Minibinder variants against ribosomal RNA large subunit methyltransferase H

The target is ribosomal RNA large subunit methyltransferase H from Rhodopseudomonas palustris.

Target sequence: MRLSVIAIGRLKQGPERELAERYRERFDETGRKLGFRGLEVHEIAESRARDVPTRMAEEAAAMVALVPERAMLVAMDERGQNLDSIGFAQKLAGWRDQSVPQTIFLIGGADGLSPELRRKAKLSVSFGAATWPHQMLRVMLLEQIYRAATILAGHPYHRA

Starting binder sequence: GARELAQEIYDYFAPIVAAKKEEYPDDPDAMEALDAVDQYGEFLFTMADHDDDDPEEKRSGLYFFLELMQLYLDSI

The two are predicted to dock like this:
């Protein structure tokens, strides 16, 4: 099963971008022996439109263009289910074992994900009640994806 | 527990940040990095108070913030 993150906004050069790439690479290494075919990150530029509805529509159209019909969609949403790391790992393993060709994590911009994309998602996930900065949310997601691979592999990282 | 670990991390970085802000008050890159350390310092307590009841996940989140705080300090 392939994994992808589609995120609105660009990570500028700095520690967050460095850590995001480190977790992506660690997942590619650990996940290969677990039946995962890699983790890709697709960045979409934030809309420059002045009104919220137009920004959301432009960002949603750009994200939908990258989503194949048979993908498992996971929305990153503060109103989503709060899964622990074991529960998240079990979801990924379940979809892999069901022969899902691809799982895609969606991260909206400052205005959030469009209602259309939220309705298409099979699962919505939150990292608790707090609103995280969008740069932080992406790095946290990549760390959680790597952590899920370590749980499935029995690696001591999750016990850190 | 997780709140005590958050406090220990915060108490380590806070005086270093304060001292460096006094040392580099007119360096915009240093001030941006120090403001990032302050912001991640606040997130330590948000993570420690997270609704997730698993102490191991809270500890892992706190070490994640610690690594970012250290990388920002090292950039100065």
């Amino acid at each position: 099963m392939r994994l992808s993150v589609i995120a609105i906004g660009r990570l500028k050069q700095g520690p967050e971008r460095e850590l995001a790439e480190r977790y992506r690479e660690r997942f590619d290494e650990t996940g290969r022996k677990l039946g995962f075919r890699g983790l890709e990150v697709h960045e979409i530029a934030e809309s420059r439109a002045r009104d919220v509805p137009t920004r959301m529509a432009e960002e949603a159209a750009a994200m939908v263009a990258l989503v194949p019909e048979r993908a498992m969609l996971v929305a990153m949403d503060e109103r989503g289910q709060n899964l622990d790391s074991i529960g998240f790992a079990q979801k990924l393993a379940g979809w892999r074992d069901q022969s899902v060709p691809q799982t895609i994590f969606l991260i909206g911009g400052a205005d959030g994900l469009s209602p259309e994309l939220r309705r298409k998602a099979k699962l919505s996930v939150s990292f608790g009640a707090a609103t995280w900065p969008h740069q932080m949310l992406r790095v946290m997601l990549l760390e959680q994806i790597y952590r899920a691979a370590t749980i499935l592999a029995g690696h001591p990282y999750h016990r850190a | 527990g997780a709140r005590e670990l958050a406090q220990e991390i915060y108490d380590y970085f806070a005086p270093i940040v304060a001292a460096k802000k006094e040392e580099y008050p007119d360096d915009p890159d240093a001030m941006e990095a120090l403001d990032a350390v302050d912001q991640y310092g606040e997130f330590l307590f948000t993570m420690a108070d997270h609704d997730d009841d698993d102490p191991e996940e809270k500890r892992s989140g706190l070490y994640f913030f610690l690594e970012l705080m250290q990388l920002y300090l090292d950039s100065i």

Every structure and outcome here is computed, with each verdict resting on a model's assessment of the interface rather than on an experiment.

Round 1. In the starting binder, F43 lies against target W132 and P133, while loop residue D51 has no steady partner. What does F43R+D51Y do? Prediction: The pair is expected to help. R43 keeps both contacts and adds target M136, and Y51 hydrogen-bonds to target Q144. Longer reach may explain the gain, though this round cannot separate the swaps. This variant becomes the template, the best design so far, on which new swaps are made.

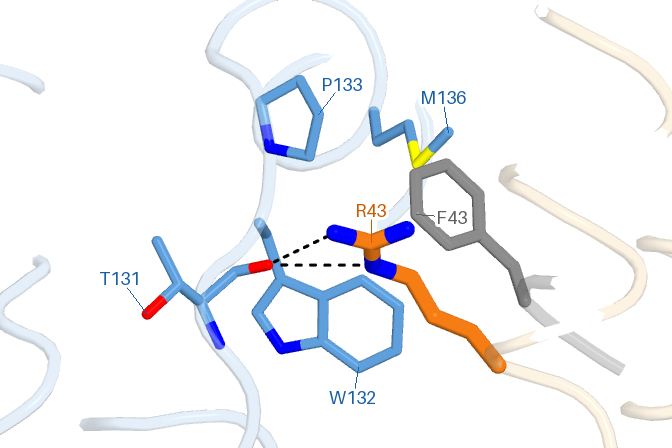
Binder swap F43R beside target T131, W132, P133 and M136, with the old side chain gray, the new one orange and target residues blue. These views use one predicted model apiece and draw its polar contacts as dashes; the text counts only contacts that most of the models share.

Round 2. Binder R43, in helix 2, touches target W132, P133 and M136. What happens with R43F, leaving Y51 in place? Prediction: Binding is predicted to diminish sharply, and the model cannot place the binder reliably. Arginine therefore matters in this template, perhaps because it combines a packing surface with a polar tip. R43 stays.

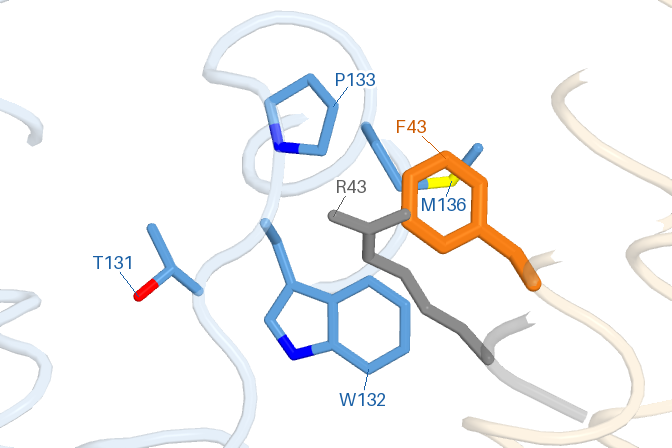
Binder swap R43F near target W132, P133 and M136.

Round 3. How does R43P fare, replacing the same arginine against target W132, P133 and M136? Prediction: This variant is far less likely to bind, by the model, and is dropped. No dependable complex emerges. Proline lacks arginine's reach and has no backbone NH, so it may both lose contacts and distort helix 2.

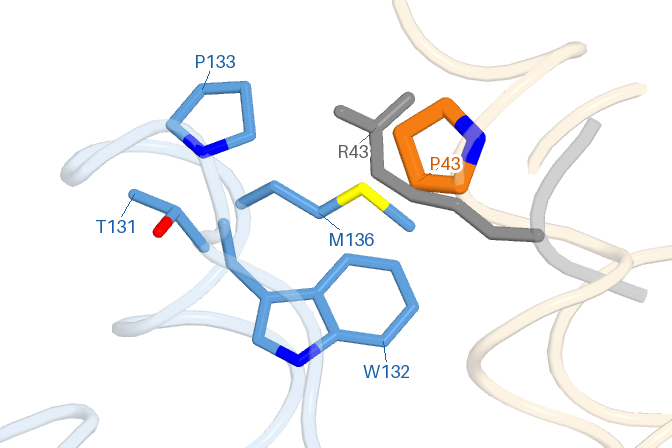
Binder swap R43P near target W132, P133 and M136.

Round 4. In the binder's loop, Y51 hydrogen-bonds to target Q144 and D53 makes no lasting contact. What follows from Y51D+D53R? Prediction: Little change is expected. D51 loses hold of the target, but R53 bonds to the backbone of target L83 and rests on D84, while binder H50 bonds to the target backbone at F127 and G128. These gains may offset the lost tyrosine. The template stands.

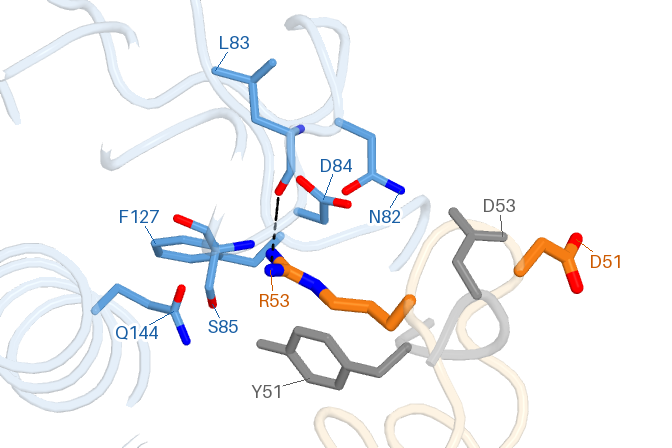
Binder swaps Y51D+D53R near target L83, D84, F127 and Q144, with the old binder laid onto the new pose.

Round 5. Binder R43 covers target W132, P133 and M136, and binder L68, in helix 3, meets target P15, E16 and L19. What about R43V+L68A? Prediction: The pair is expected to hurt badly and is rejected. The model finds no convincing bound arrangement. Shortening both side chains probably strips packing from separate patches, but neither swap can be blamed alone.

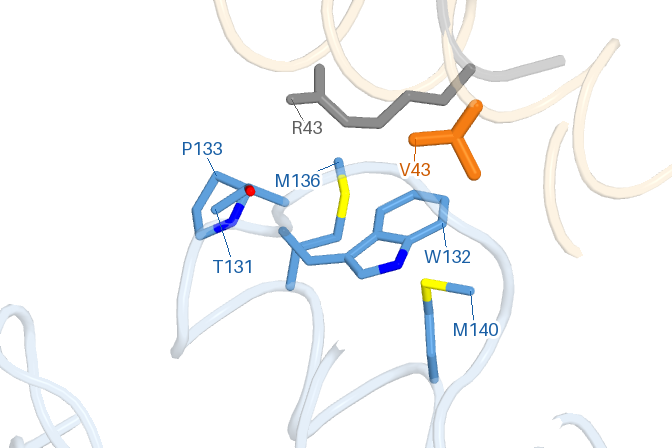
Binder swap R43V near target W132, P133, M136 and M140.

Round 6. Binder E57, in helix 3, leans on target R147 and forms a salt bridge with it. What does E57A do? Prediction: The swap is predicted to boost binding. A57 only grazes target R147 and H158, and binder E32 loses its salt bridge to target K12. The contacts do not explain the gain, although alanine's preference for helices might contribute. E57A joins the template.

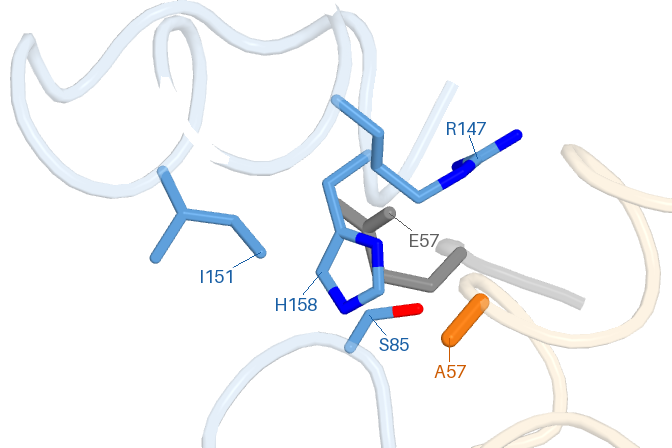
Binder swap E57A near target S85, R147, I151 and H158.

Round 7. What if R43W puts tryptophan where the binder's arginine meets target W132, P133 and M136? Prediction: Binding is much less likely, by the model. W43 keeps target W132 and P133 but misses M136. Binder Y51 loses hydrogen bonds to target E143 and Q144, and like charges draw close: binder D54 to target D84, and binder R59 to target R159. The bulky ring may push the binder into a poorer fit. R43 remains.

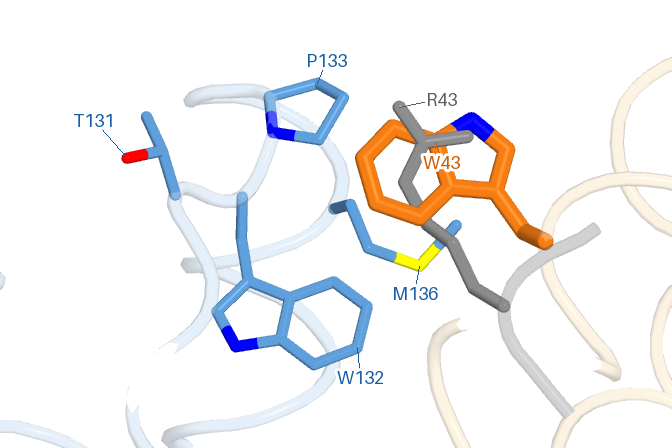
Binder swap R43W near target W132, P133 and M136.

Round 8. Binder loop residue D52 touches target D84 and bonds to the S85 backbone, while binder F64, in helix 3, sits among target L19, Y23, V139, M140 and E143. How does D52T+F64M compare? Prediction: It is expected to help slightly, and both swaps enter the template. T52 makes only light contact, and M64 keeps all those partners except L19. Binder R43 gains a hydrogen bond to the backbone of target T131. Removing a negative charge beside target D84 may help, as may methionine's flexibility.

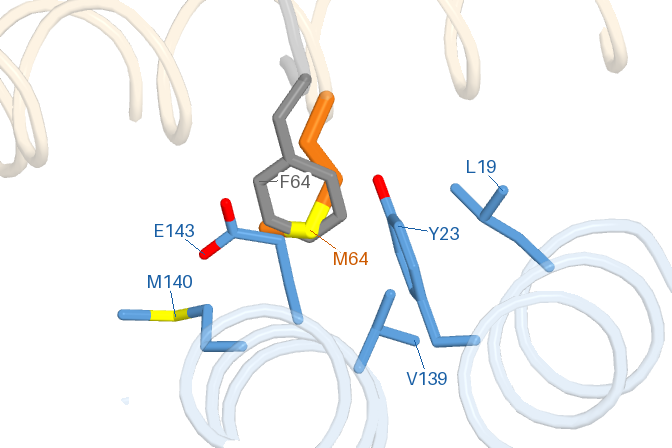
Binder swap F64M among target L19, Y23, V139, M140 and E143.

Round 9. Binder T46, in helix 2, rests on target W132, and binder E56, in helix 3, touches and hydrogen-bonds to target H158. What comes of T46M+E56Y? Prediction: Modelled binding stays about level, so the template is unchanged. M46 adds target A130 and Y56 lies against target R159, but binder R43 and Y51 lose hydrogen bonds. New packing may simply balance lost polar contacts.

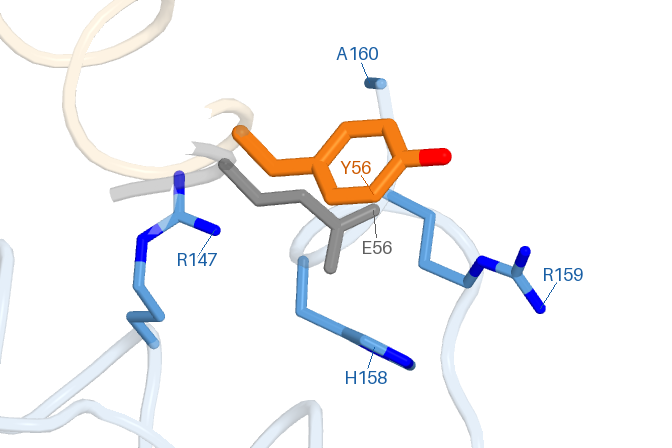
Binder swap E56Y near target R147, H158 and R159.

Round 10. Binder M47, in helix 2, touches target W132 and M140, while binder S60, in helix 3, hydrogen-bonds to target E143, R147 and Y157. What does M47L+S60Y do? Prediction: It is predicted to diminish binding slightly and is set aside. L47 keeps only target W132, and Y60 engages only target Y157. Serine may fit this polar cluster better than a large ring, though the lost packing at binder position 47 could also matter.

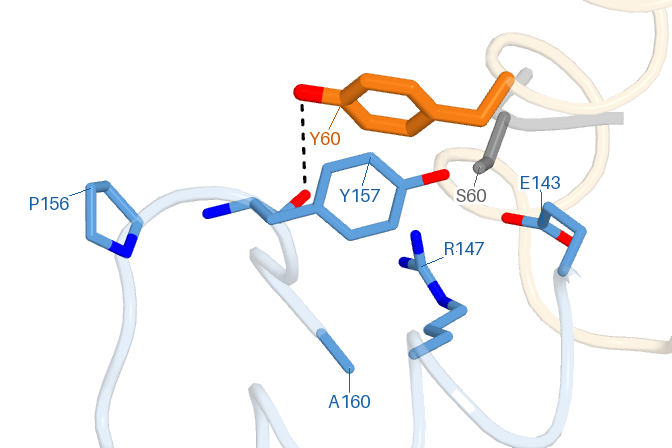
Binder swap S60Y near target E143, R147 and Y157.

Round 11. Binder L66 lies in helix 3 with no persistent target contact. What is the effect of L66A? Prediction: The variant is slightly more likely to bind, by the model, and becomes the template. A66 has no steady partner either, so the contacts offer no explanation. Any benefit is presumably indirect.

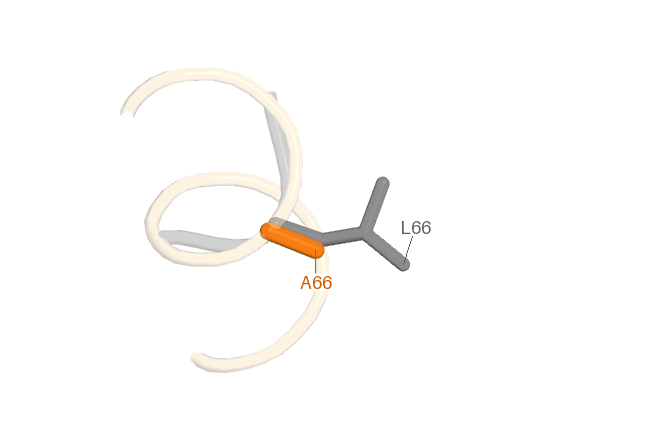
Binder swap L66A, with no target residue close enough to draw.

Round 12. Binder E56 now forms a salt bridge with target R147 and rests against H158 and R159. How does E56W fare? Prediction: It is expected to make little difference. W56 touches target R159 and bonds to R147 through its own backbone. Binder T52 gains packing while binder D54 loses contacts, which suggests a roughly even trade. E56 stays.

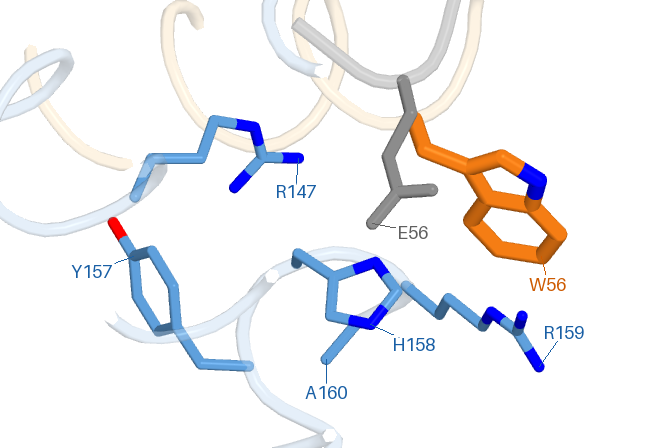
Binder swap E56W near target R147, H158 and R159.

Round 13. Binder loop residue D53 just brushes target N82. What happens with D53S? Prediction: Binding is about as likely as before, by the model. S53 skims target D84, and binder S60 loses some hydrogen bonds while other contacts form. This position seems to contribute little with either small side chain. The template keeps D53.

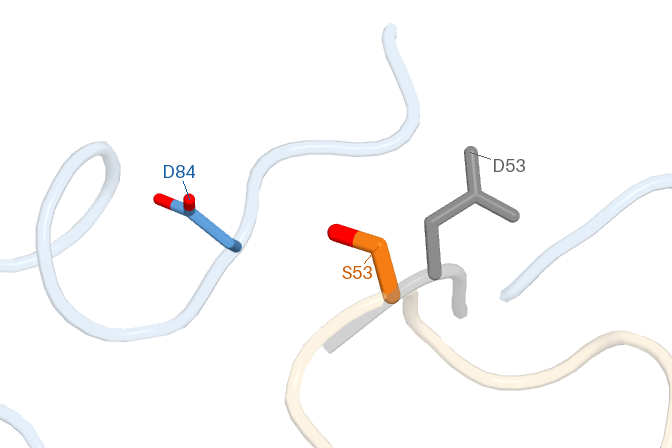
Binder swap D53S beside target D84.

Round 14. Binder E32, in helix 2, makes only glancing contact with target K12 in this template. What does E32Q do? Prediction: No real shift in binding is expected, and the swap is not kept. Q32 meets target K12 just as lightly. The salt bridge here comes and goes in earlier models, so the charge probably matters little.

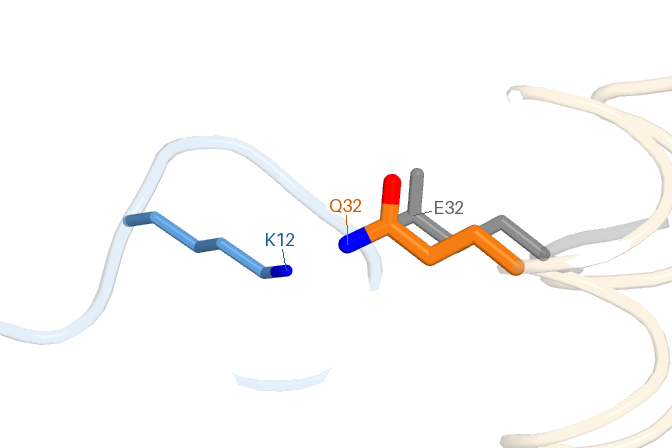
Binder swap E32Q beside target K12.

Round 15. Binder Y51 nestles against target F127, W132 and M140, hydrogen-bonds to Q144, and uses its backbone to bond to target N82 and G128. Binder M64 meets target Y23, V139, M140 and E143. What about Y51L+M64F? Prediction: The pair is expected to hurt slightly, so the template holds. L51 exchanges the tyrosine's contacts for backbone bonds to target S85, while F64 regains target L19. Binder H50 takes up target N82, F127 and G128, perhaps cushioning the loss. The swaps' separate effects are unknown.

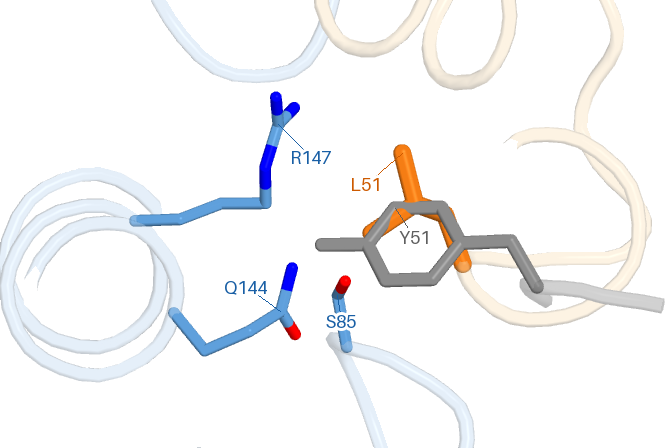
Binder swap Y51L near target S85, Q144 and R147, with the old binder laid onto the new pose.

Round 16. Binder R43 bonds to the backbone of target T131 and covers W132, P133 and M136, while binder T52 scarcely reaches target N82 and L83. How does R43Y+T52K compare? Prediction: Computed binding is about the same, and neither swap is adopted. Y43 reproduces arginine's contacts, including the hydrogen bond. K52 bonds to target Q144 and the L83 backbone and touches F127. Tyrosine's hydroxyl may supply a well-placed donor that phenylalanine and tryptophan lack, although K52 could be masking a cost.

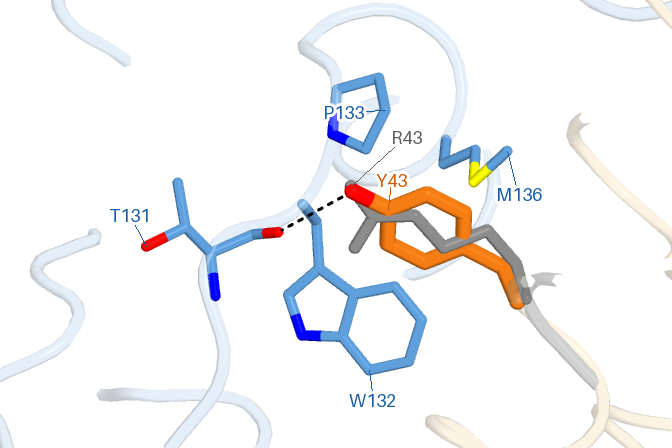
Binder swap R43Y near target T131, W132, P133 and M136.

Round 17. Binder M64 sits against target Y23, V139, M140 and E143. What follows from M64L? Prediction: The swap is expected to be roughly neutral. L64 keeps these partners and adds target L19, while binder S60 loses its bond to target Y157. This largely nonpolar patch appears to accept several hydrophobic shapes. M64 stays.

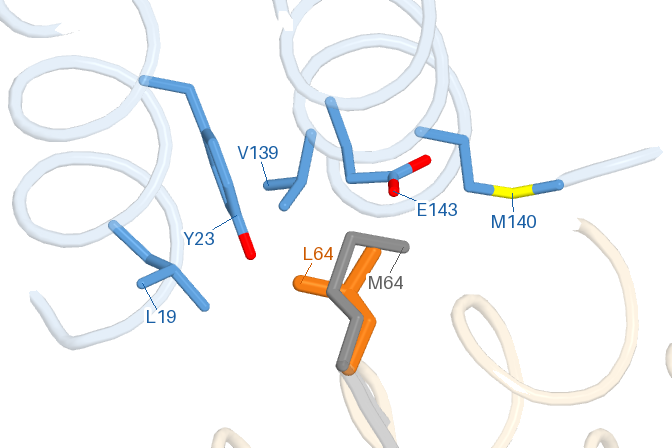
Binder swap M64L among target L19, Y23, V139, M140 and E143.

Round 18. Binder L68 rests on target P15, E16 and L19. What does L68F do? Prediction: It is predicted to diminish binding greatly and is discarded. F68 keeps those contacts and adds target V139, but hydrogen bonds from binder Y51 to target N82 and from binder S60 to target E143 disappear as the loop contacts rearrange. The ring may be too bulky, shifting the binder despite the added contact.

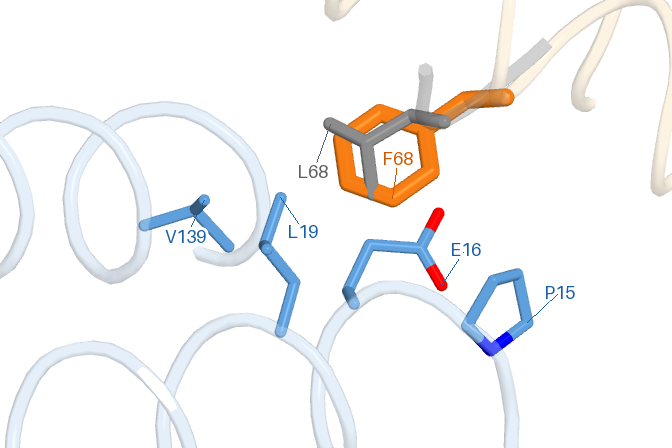
Binder swap L68F near target P15, E16, L19 and V139.

The best design overall is the template from round 11, carrying F43R+D51Y+D52T+E57A+F64M+L66A. By the model, it is far more likely to bind than the start, and its interface is predicted with confidence.

Final binder sequence: GARELAQEIYDYFAPIVAAKKEEYPDDPDAMEALDAVDQYGERLFTMADHYTDDPEAKRSGLYMFAELMQLYLDSI

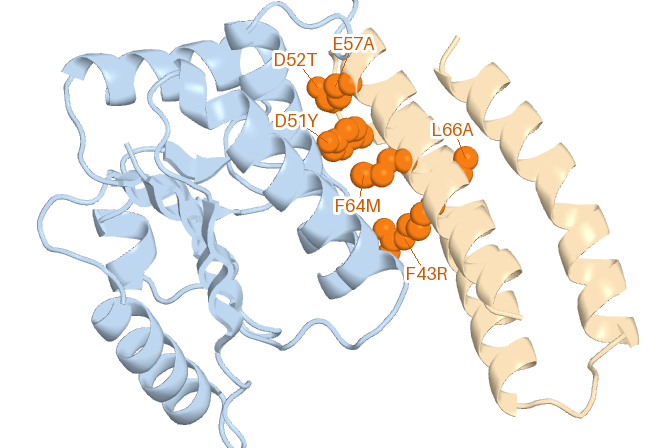
The whole final complex, with the target pale blue, the binder pale orange and side chains that differ from the start as orange spheres.

The predictions favor a binder that covers target W132, M136 and M140 with nonpolar surface, supplied here in part by binder M47 and F65, and surrounds it with hydrogen bonds. At binder position 43, they favor a side chain that both packs and donates a bond to the target T131 backbone: arginine, or possibly tyrosine. Binder Y51 similarly combines packing with a bond to target Q144, though neighboring loop residues appear able to compensate for it.

Along helix 3, the predictions favor alanine at 57 and, slightly, at 66, methionine or leucine at 64, leucine at 68, and tentatively a small polar residue at 60. Binder Y40 and Y72 hydrogen-bond to target E16, but no swap tests them. The clearest things to avoid are phenylalanine, tryptophan or proline at binder position 43, phenylalanine at 68, and shortening both of those side chains together.